User: What chemical problem does this site pose? The target is a pyridoxamine 5'-phosphate oxidase putative domain-containing protein from Secundilactobacillus, and the binder is a 65-residue minibinder.

Target: MGHRLSENEVEQVLEKGTYMTVGFISEEGLPQTAALTYVWDNQKKAAFIHGSKQSSLMKLVQQQSVLSGTVVVDTAVDAPEFTLRYRSVNMIGALTTEPPENLEHDMEILCAKYLGPDFPSDHFARTMGNLGDVLIIFKLTPNSLTGRGHDMPTI

Starting binder: MDDKYEVLEEFRKESTTKAKDGIEYTTDFVFYKLRDKETGQKYEALFAYDKNEGKEYTVFFQPFG

Modelled complex:
């Protein structure tokens, strides 16, 4: 079926992923999900997510809620073998906010991931100067990371 | 706001800062909590209007619940 990913393979999945699906319990006690852009930092062992100070995520931070997270990459249907191919990482962790002095650095990394390492520097300067009044960076720090993979056959 | 969405919450903020080139830049932000009227899918979205250039852009538009 599939196999457990090594630590290095887990980091590869987290680096490659475009979105993280985050699971949480709403104020009404209902299970809910969000699909969020993120960047994974291998040194800090955490995911960084941008959001609004008015976001529902702020309530989760204030309540010290535990969240789940899932990233899935390299998906394909392998019809000849009656199987699905994928690499995935599941996590459980705590959500906190980053201090305002980290905002520029954190957004620089996020922008480089989604816009490329040569993203327009003057656009970034204008964005950061004004974004700090409305934007906050959330940090998801996992206490559990589990990777599973089912690779395409070698060609 | 596109008629496709019901606005559940709205927060607006105008911000002005001085960039490294010495020019002041003003941005109007709006944060929404939205529900798609047909599907019920919720979103959280942040839009920005650069008053200096007259350009609007999406900071994020994320499914939320």
């Amino acid at each position: 079926m599939g196999h457990r990913l090594s630590e290095n393979e887990v980091e590869q999945v987290l680096e490659k992923g475009t979105y993280m699906t985050v699971g949480f319990i709403s104020e009404e006690g209902l299970p809910q999900t969000a699909a969020l852009t993120y960047v994974w930092d291998n040194q800090k062992k955490a995911a960084f997510i941008h959001g609004s100070k008015q976001s529902s995520l702020m309530k989760l931070v204030q309540q010290q809620s535990v969240l789940s997270g899932t990233v899935v990459v390299d998906t394909a249907v392998d019809a000849p073998e009656f199987t699905l191919r994928y690499r995935s990482v599941n996590m459980i962790g705590a959500l906190t906010t980053e201090p305002p002095e980290n905002l520029e650095h954190d957004m620089e990394i996020l922008c480089a991931k989604y816009l490329g390492p040569d993203f327009p520097s003057d656009h970034f300067a204008r964005t950061m100067g004004n974004l700090g009044d409305v934007l906050i960076i959330f940090k998801l720090t996992p206490n559990s990371l589990t990777g599973r993979g089912h690779d395409m056959p070698t060609i | 706001m596109d008629d496709k969405y019901e606005v559940l919450e709205e927060f607006r903020k105008e911000s002005t800062t001085k960039a490294k080139d010495g020019i002041e830049y003003t941005t109007d932000f709006v944060f929404y909590k939205l529900r798609d009227k047909e599907t019920g899918q919720k979103y959280e979205a942040l839009f920005a209007y650069d008053k200096n250039e007259g350009k609007e852009y999406t900071v994020f538009f994320q499914p939320f619940g």

Reply: Its helices, strands and loops mix greasy side chains with serines, amides and charges. The binder must cover the former while repaying polar groups for the water they lose. Every structure and binding outcome here comes from a model, not a measurement.

User: What is your verdict on the binder replacements p.Thr27Tyr and p.Gly65Phe?

Reply: Neutral; predicted binding is flat. Tyr27 trades a hydrogen bond to target Asn130 for contact with target Thr127. Phe65 keeps the backbone bond to target Thr33 and adds packing there. The starting design stays.

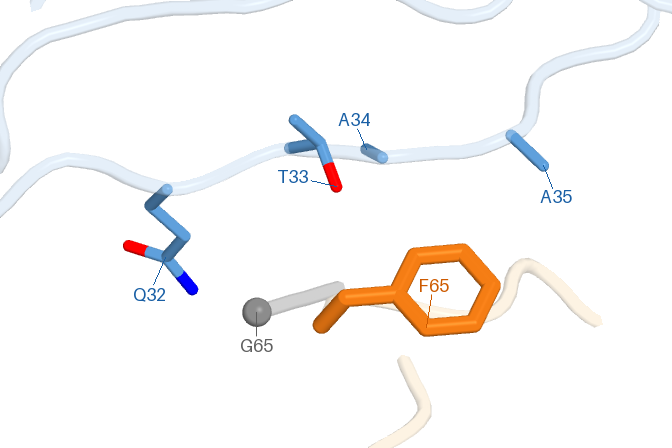
The p.Gly65Phe replacement near target Thr33 and Ala34, with the old side chain gray, the new orange and target residues blue. In every panel, a dashed line is a polar contact in that particular model; some don't hold up in repeat predictions, and the text doesn't count them.

User: Do p.Phe31Gln and p.Phe64Trp leave binding unchanged?

Reply: Yes, essentially, in the model. Gln31 hydrogen-bonds to target Ser52 instead of resting against Ser52 and Gln54. Trp64 occupies the same largely greasy pocket, leaving target Leu36 and reaching Leu60. Neither is kept.

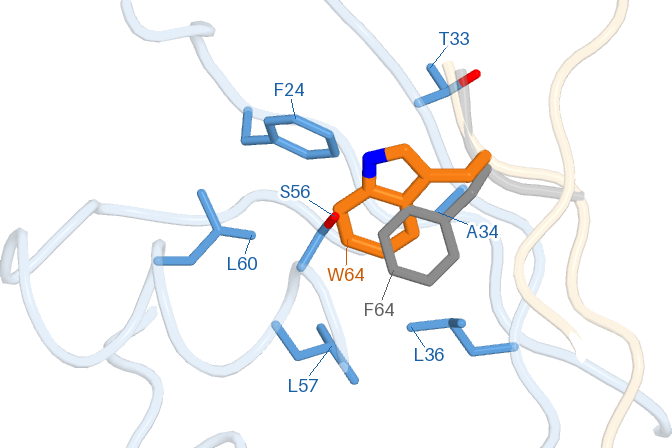
The p.Phe64Trp replacement among target Phe24, Leu57 and Leu60.

User: Characterise the outcome of p.Phe31Tyr with p.Phe64Leu.

Reply: Predicted binding is severely impaired, and both are dropped. The model cannot place the binder reliably. Leucine may underfill the pocket around target Phe24 and Leu57, but Tyr31 could also be responsible.

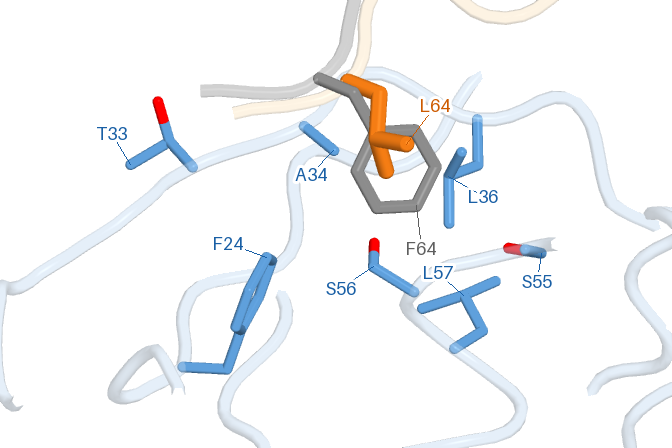
The p.Phe64Leu replacement near target Phe24, Leu36 and Leu57.

User: Do p.Phe11Tyr and p.Gln62Phe improve affinity?

Reply: Yes, predicted affinity improves, making this the best design so far. Tyr11 lies against target Gln54 as before. Phe62 extends contact from target Leu36 to Thr37 and His50. Broader burial may help, though this round cannot separate the replacements.

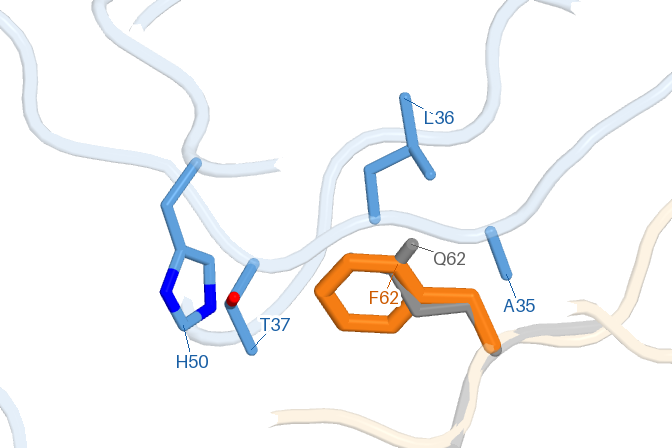
The p.Gln62Phe replacement beside target Leu36, Thr37 and His50.

User: Say what p.Lys33Gln and p.Asp50Gln do to the interaction.

Reply: They loosen the modelled interaction and are discarded. Binder position 33 only grazes the target either way. Gln50 gives up a salt bridge with target Arg126 for contact with Thr127. Hydrogen bonds from binder Thr17, Tyr25 and Thr27 to target Asn130 also vanish, which may explain the drop.

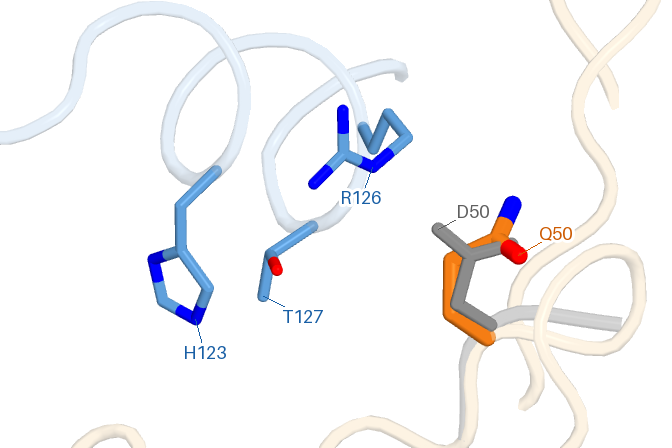
The p.Asp50Gln replacement near target Arg126 and Thr127.

User: What is your verdict on p.Thr17Tyr?

Reply: Neutral; computed binding is flat, so Thr17 stays. Both residues cover target Gly129 and Asn130 and bond to Asn130 through the backbone, which needs no particular side chain.

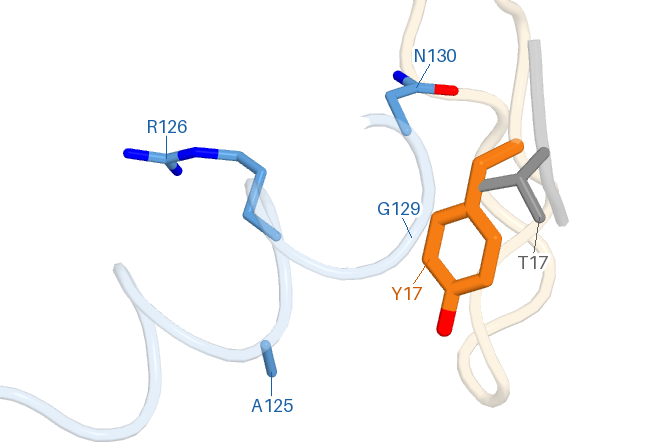
The p.Thr17Tyr replacement beside target Gly129 and Asn130.

User: Does p.Glu53Met leave binding unchanged?

Reply: Yes, about unchanged by prediction, and it is not kept. Methionine loses the salt bridge and merely brushes target Arg126. Water may compete enough to make that charge pair worth little.

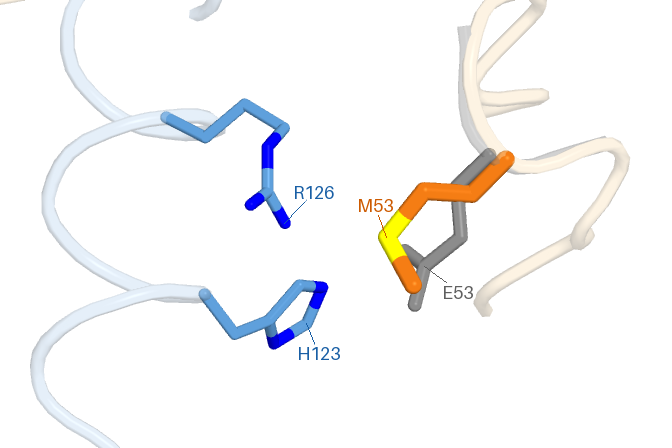
The p.Glu53Met replacement near target His123 and Arg126.

User: Characterise the outcome of p.Phe64Tyr.

Reply: Predicted binding is about unchanged. Tyrosine retains target Ala34, touches Phe24 and hydrogen-bonds to Ser55, but loses Leu36, Ser56 and Leu57. The polar gain may offset lost packing. Phe64 stays.

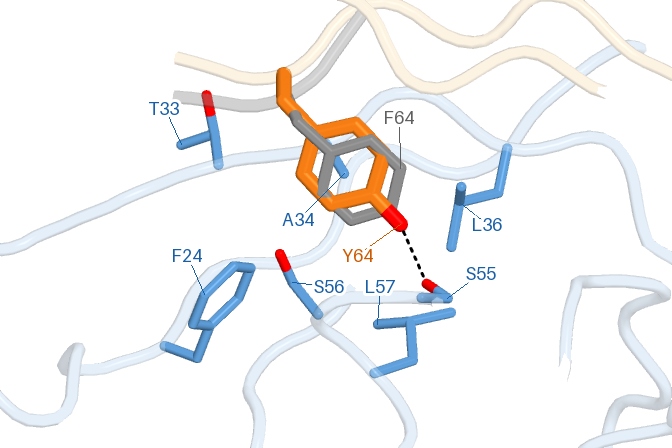
The p.Phe64Tyr replacement among target Phe24, Ala34 and Ser55.

User: Do p.Thr27Tyr and p.Phe62Gln improve affinity?

Reply: No, modelled affinity is steady, and neither is kept. Tyr27 again exchanges its bond to target Asn130 for contact with Thr127. Gln62 leaves target His50 but keeps Leu36 and hydrogen-bonds to Thr37. A ring at binder position 62 therefore seems optional, at least alongside Tyr27.

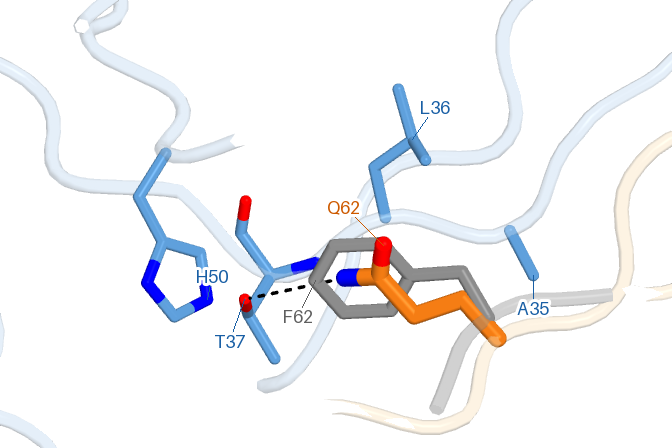
The p.Phe62Gln replacement beside target Leu36, Thr37 and His50.

User: Say what p.Thr27Gln and p.Glu44Thr do.

Reply: They greatly loosen the predicted interaction and are dropped. No dependable binding arrangement emerges. Binder Glu44 normally hydrogen-bonds to target Ser55 and Ser56, and threonine may be too short to do so. However, binder Thr27's bond to target Asn130 is also at stake.

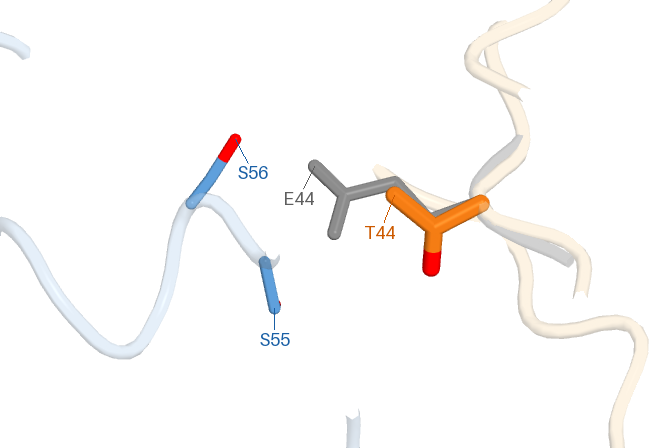
The p.Glu44Thr replacement, overlaid on the earlier design's pose, near target Ser55 and Ser56.

User: What is your verdict on p.Thr17Asn with p.Phe60Asn?

Reply: Favourable; predicted binding goes up, and this becomes the best design so far. Asn17 keeps the backbone bond to target Asn130 and adds hydrogen bonds to Asn130, Asp133 and the Gly129 backbone. Asn60 gives up packing against target Gly51, Ser52 and Leu135 but bonds to the His50 backbone, while binder Val59 gains a bond to His50. Short amides both donate and accept hydrogen bonds, which plausibly suits these spots, though neither is tested alone.

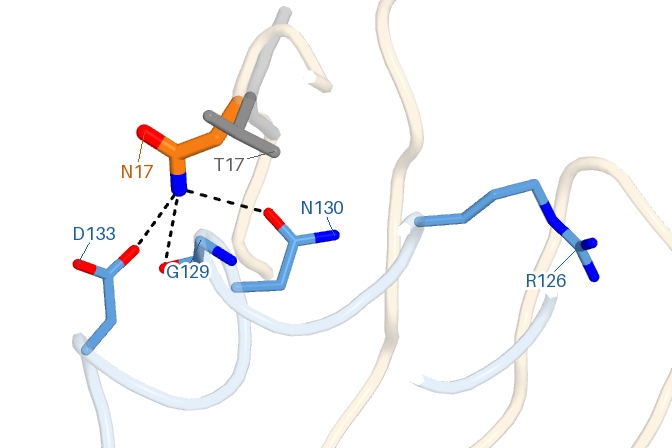
The p.Thr17Asn replacement among target Gly129, Asn130 and Asp133.

User: Does p.Glu53Asp leave binding unchanged?

Reply: Yes, roughly, in the model. The shorter acid loses the salt bridge to target Arg126 and finds no lasting partner, again suggesting that this pairing is dispensable. Glu53 stays.

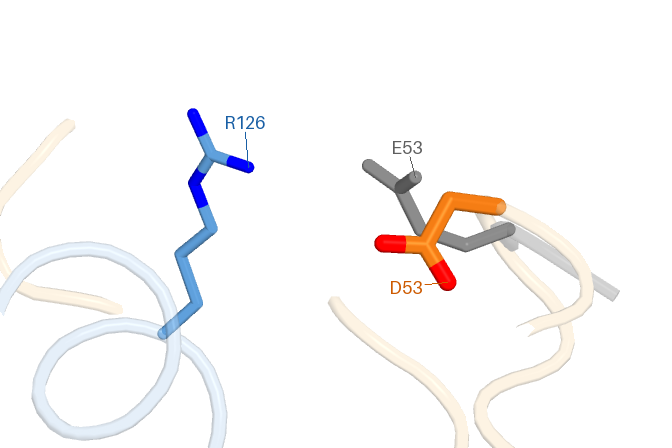
The p.Glu53Asp replacement near target Arg126.

User: Characterise the outcome of p.Thr16Ile.

Reply: Computed binding is about unchanged. Both residues only skim target Asn130, so a greasier side chain probably has little to bury. Thr16 stays.

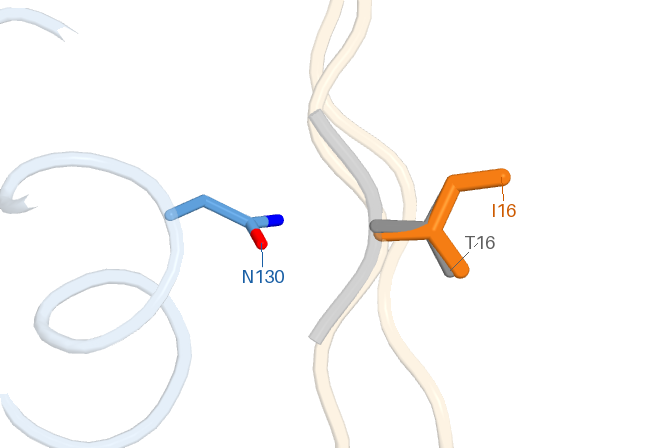
The p.Thr16Ile replacement near target Asn130.

User: Do p.Glu44Gln and p.Leu46Met improve affinity?

Reply: No, predicted affinity drops sharply, and both are discarded. Gln44 keeps the hydrogen bonds to target Ser55 and Ser56 but loses the packing. Met46 retains target Ser52 and adds Val134. Elsewhere, binder Val59 leaves target Leu131, and binder Asn60 loses its backbone partner, target His50. These shifts hardly explain so large a fall. Losing the charge may weaken the serine bonds, or methionine may disturb the fit.

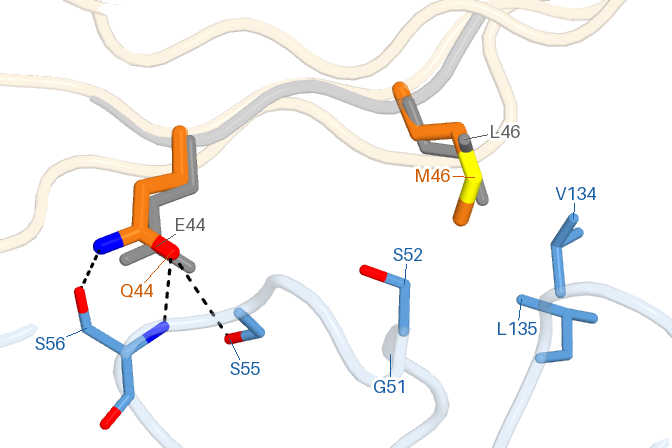
The p.Glu44Gln and p.Leu46Met replacements near target Ser52, Ser55, Ser56 and Val134.

User: Say what p.Phe31Asp does.

Reply: It tightens the predicted interaction, giving the best design so far. The ring lay against polar target residues Ser52, Gln54 and Ser55. Aspartate hydrogen-bonds to Ser52 and still touches Gln54, although binder Lys13 and Leu46 lose contacts. Gln31 makes a similar bond without a gain in an earlier, paired round, so charge or shorter reach may matter.

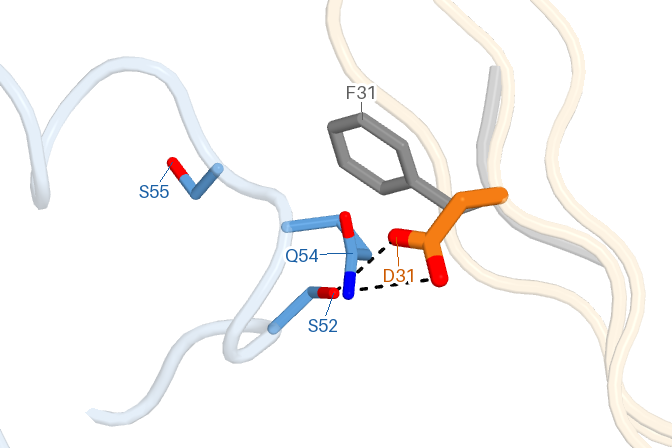
The p.Phe31Asp replacement beside target Ser52, Gln54 and Ser55.

User: What is your verdict on p.Phe29Arg with p.Phe64Ser?

Reply: Strongly unfavourable; predicted binding goes down, and neither is kept. The model finds no trustworthy placement. Arginine would put a charge where binder Phe29 covers target Leu131 and Val134, while serine would largely empty the pocket around target Phe24 and Leu57. Either could be responsible.

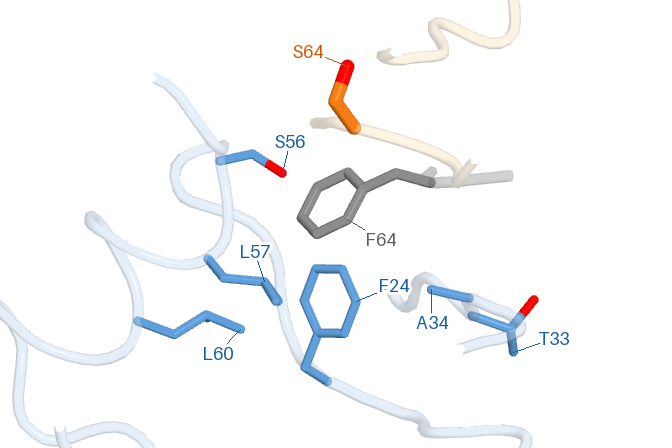
The p.Phe64Ser replacement near target Phe24, Leu57 and Leu60.

User: Which design is best overall?

Reply: The one carrying p.Phe11Tyr, p.Thr17Asn, p.Phe31Asp, p.Phe60Asn and p.Gln62Phe. It is predicted to bind far better than the start, with a confidently modelled interface.

Final binder: MDDKYEVLEEYRKESTNKAKDGIEYTTDFVDYKLRDKETGQKYEALFAYDKNEGKEYTVNFFPFG

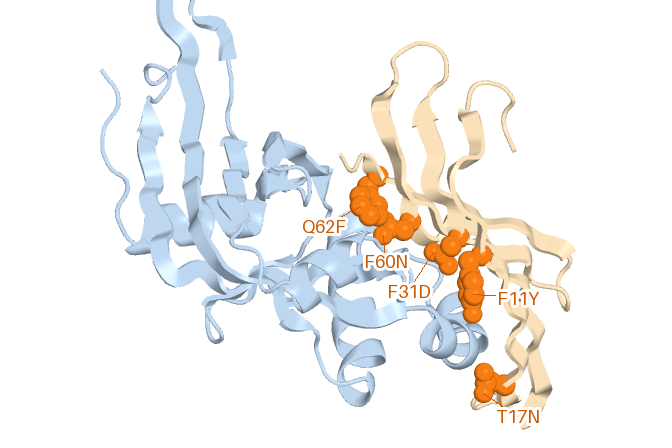
The whole final complex, with the target pale blue, the binder pale orange and side chains that differ from the start as orange spheres.

User: What does this target want from a binder?

Reply: The predictions favour rings over its greasy patches: binder Phe29 against target Leu131 and Val134, and an aromatic at binder position 64 in the pocket by target Phe24. Binder Pro63 and Gly65 add backbone bonds to target Ala35 and Thr33.

At polar spots they favour well-placed hydrogen-bond partners: binder Asp31 for target Ser52, Glu44 for target Ser55 and Ser56, Asn17 and Thr27 around target Asn130, and Asn60 for the target His50 backbone. The support is cleanest for Asp31, which is tested alone. Binder positions 16 and 53 look permissive, and extra bulk at 17 or 65 brings no evident gain.

The predictions discourage a small or nonaromatic residue at binder position 64, a charge at 29, and removing the acid at 44 or 50, though each warning rests on paired replacements.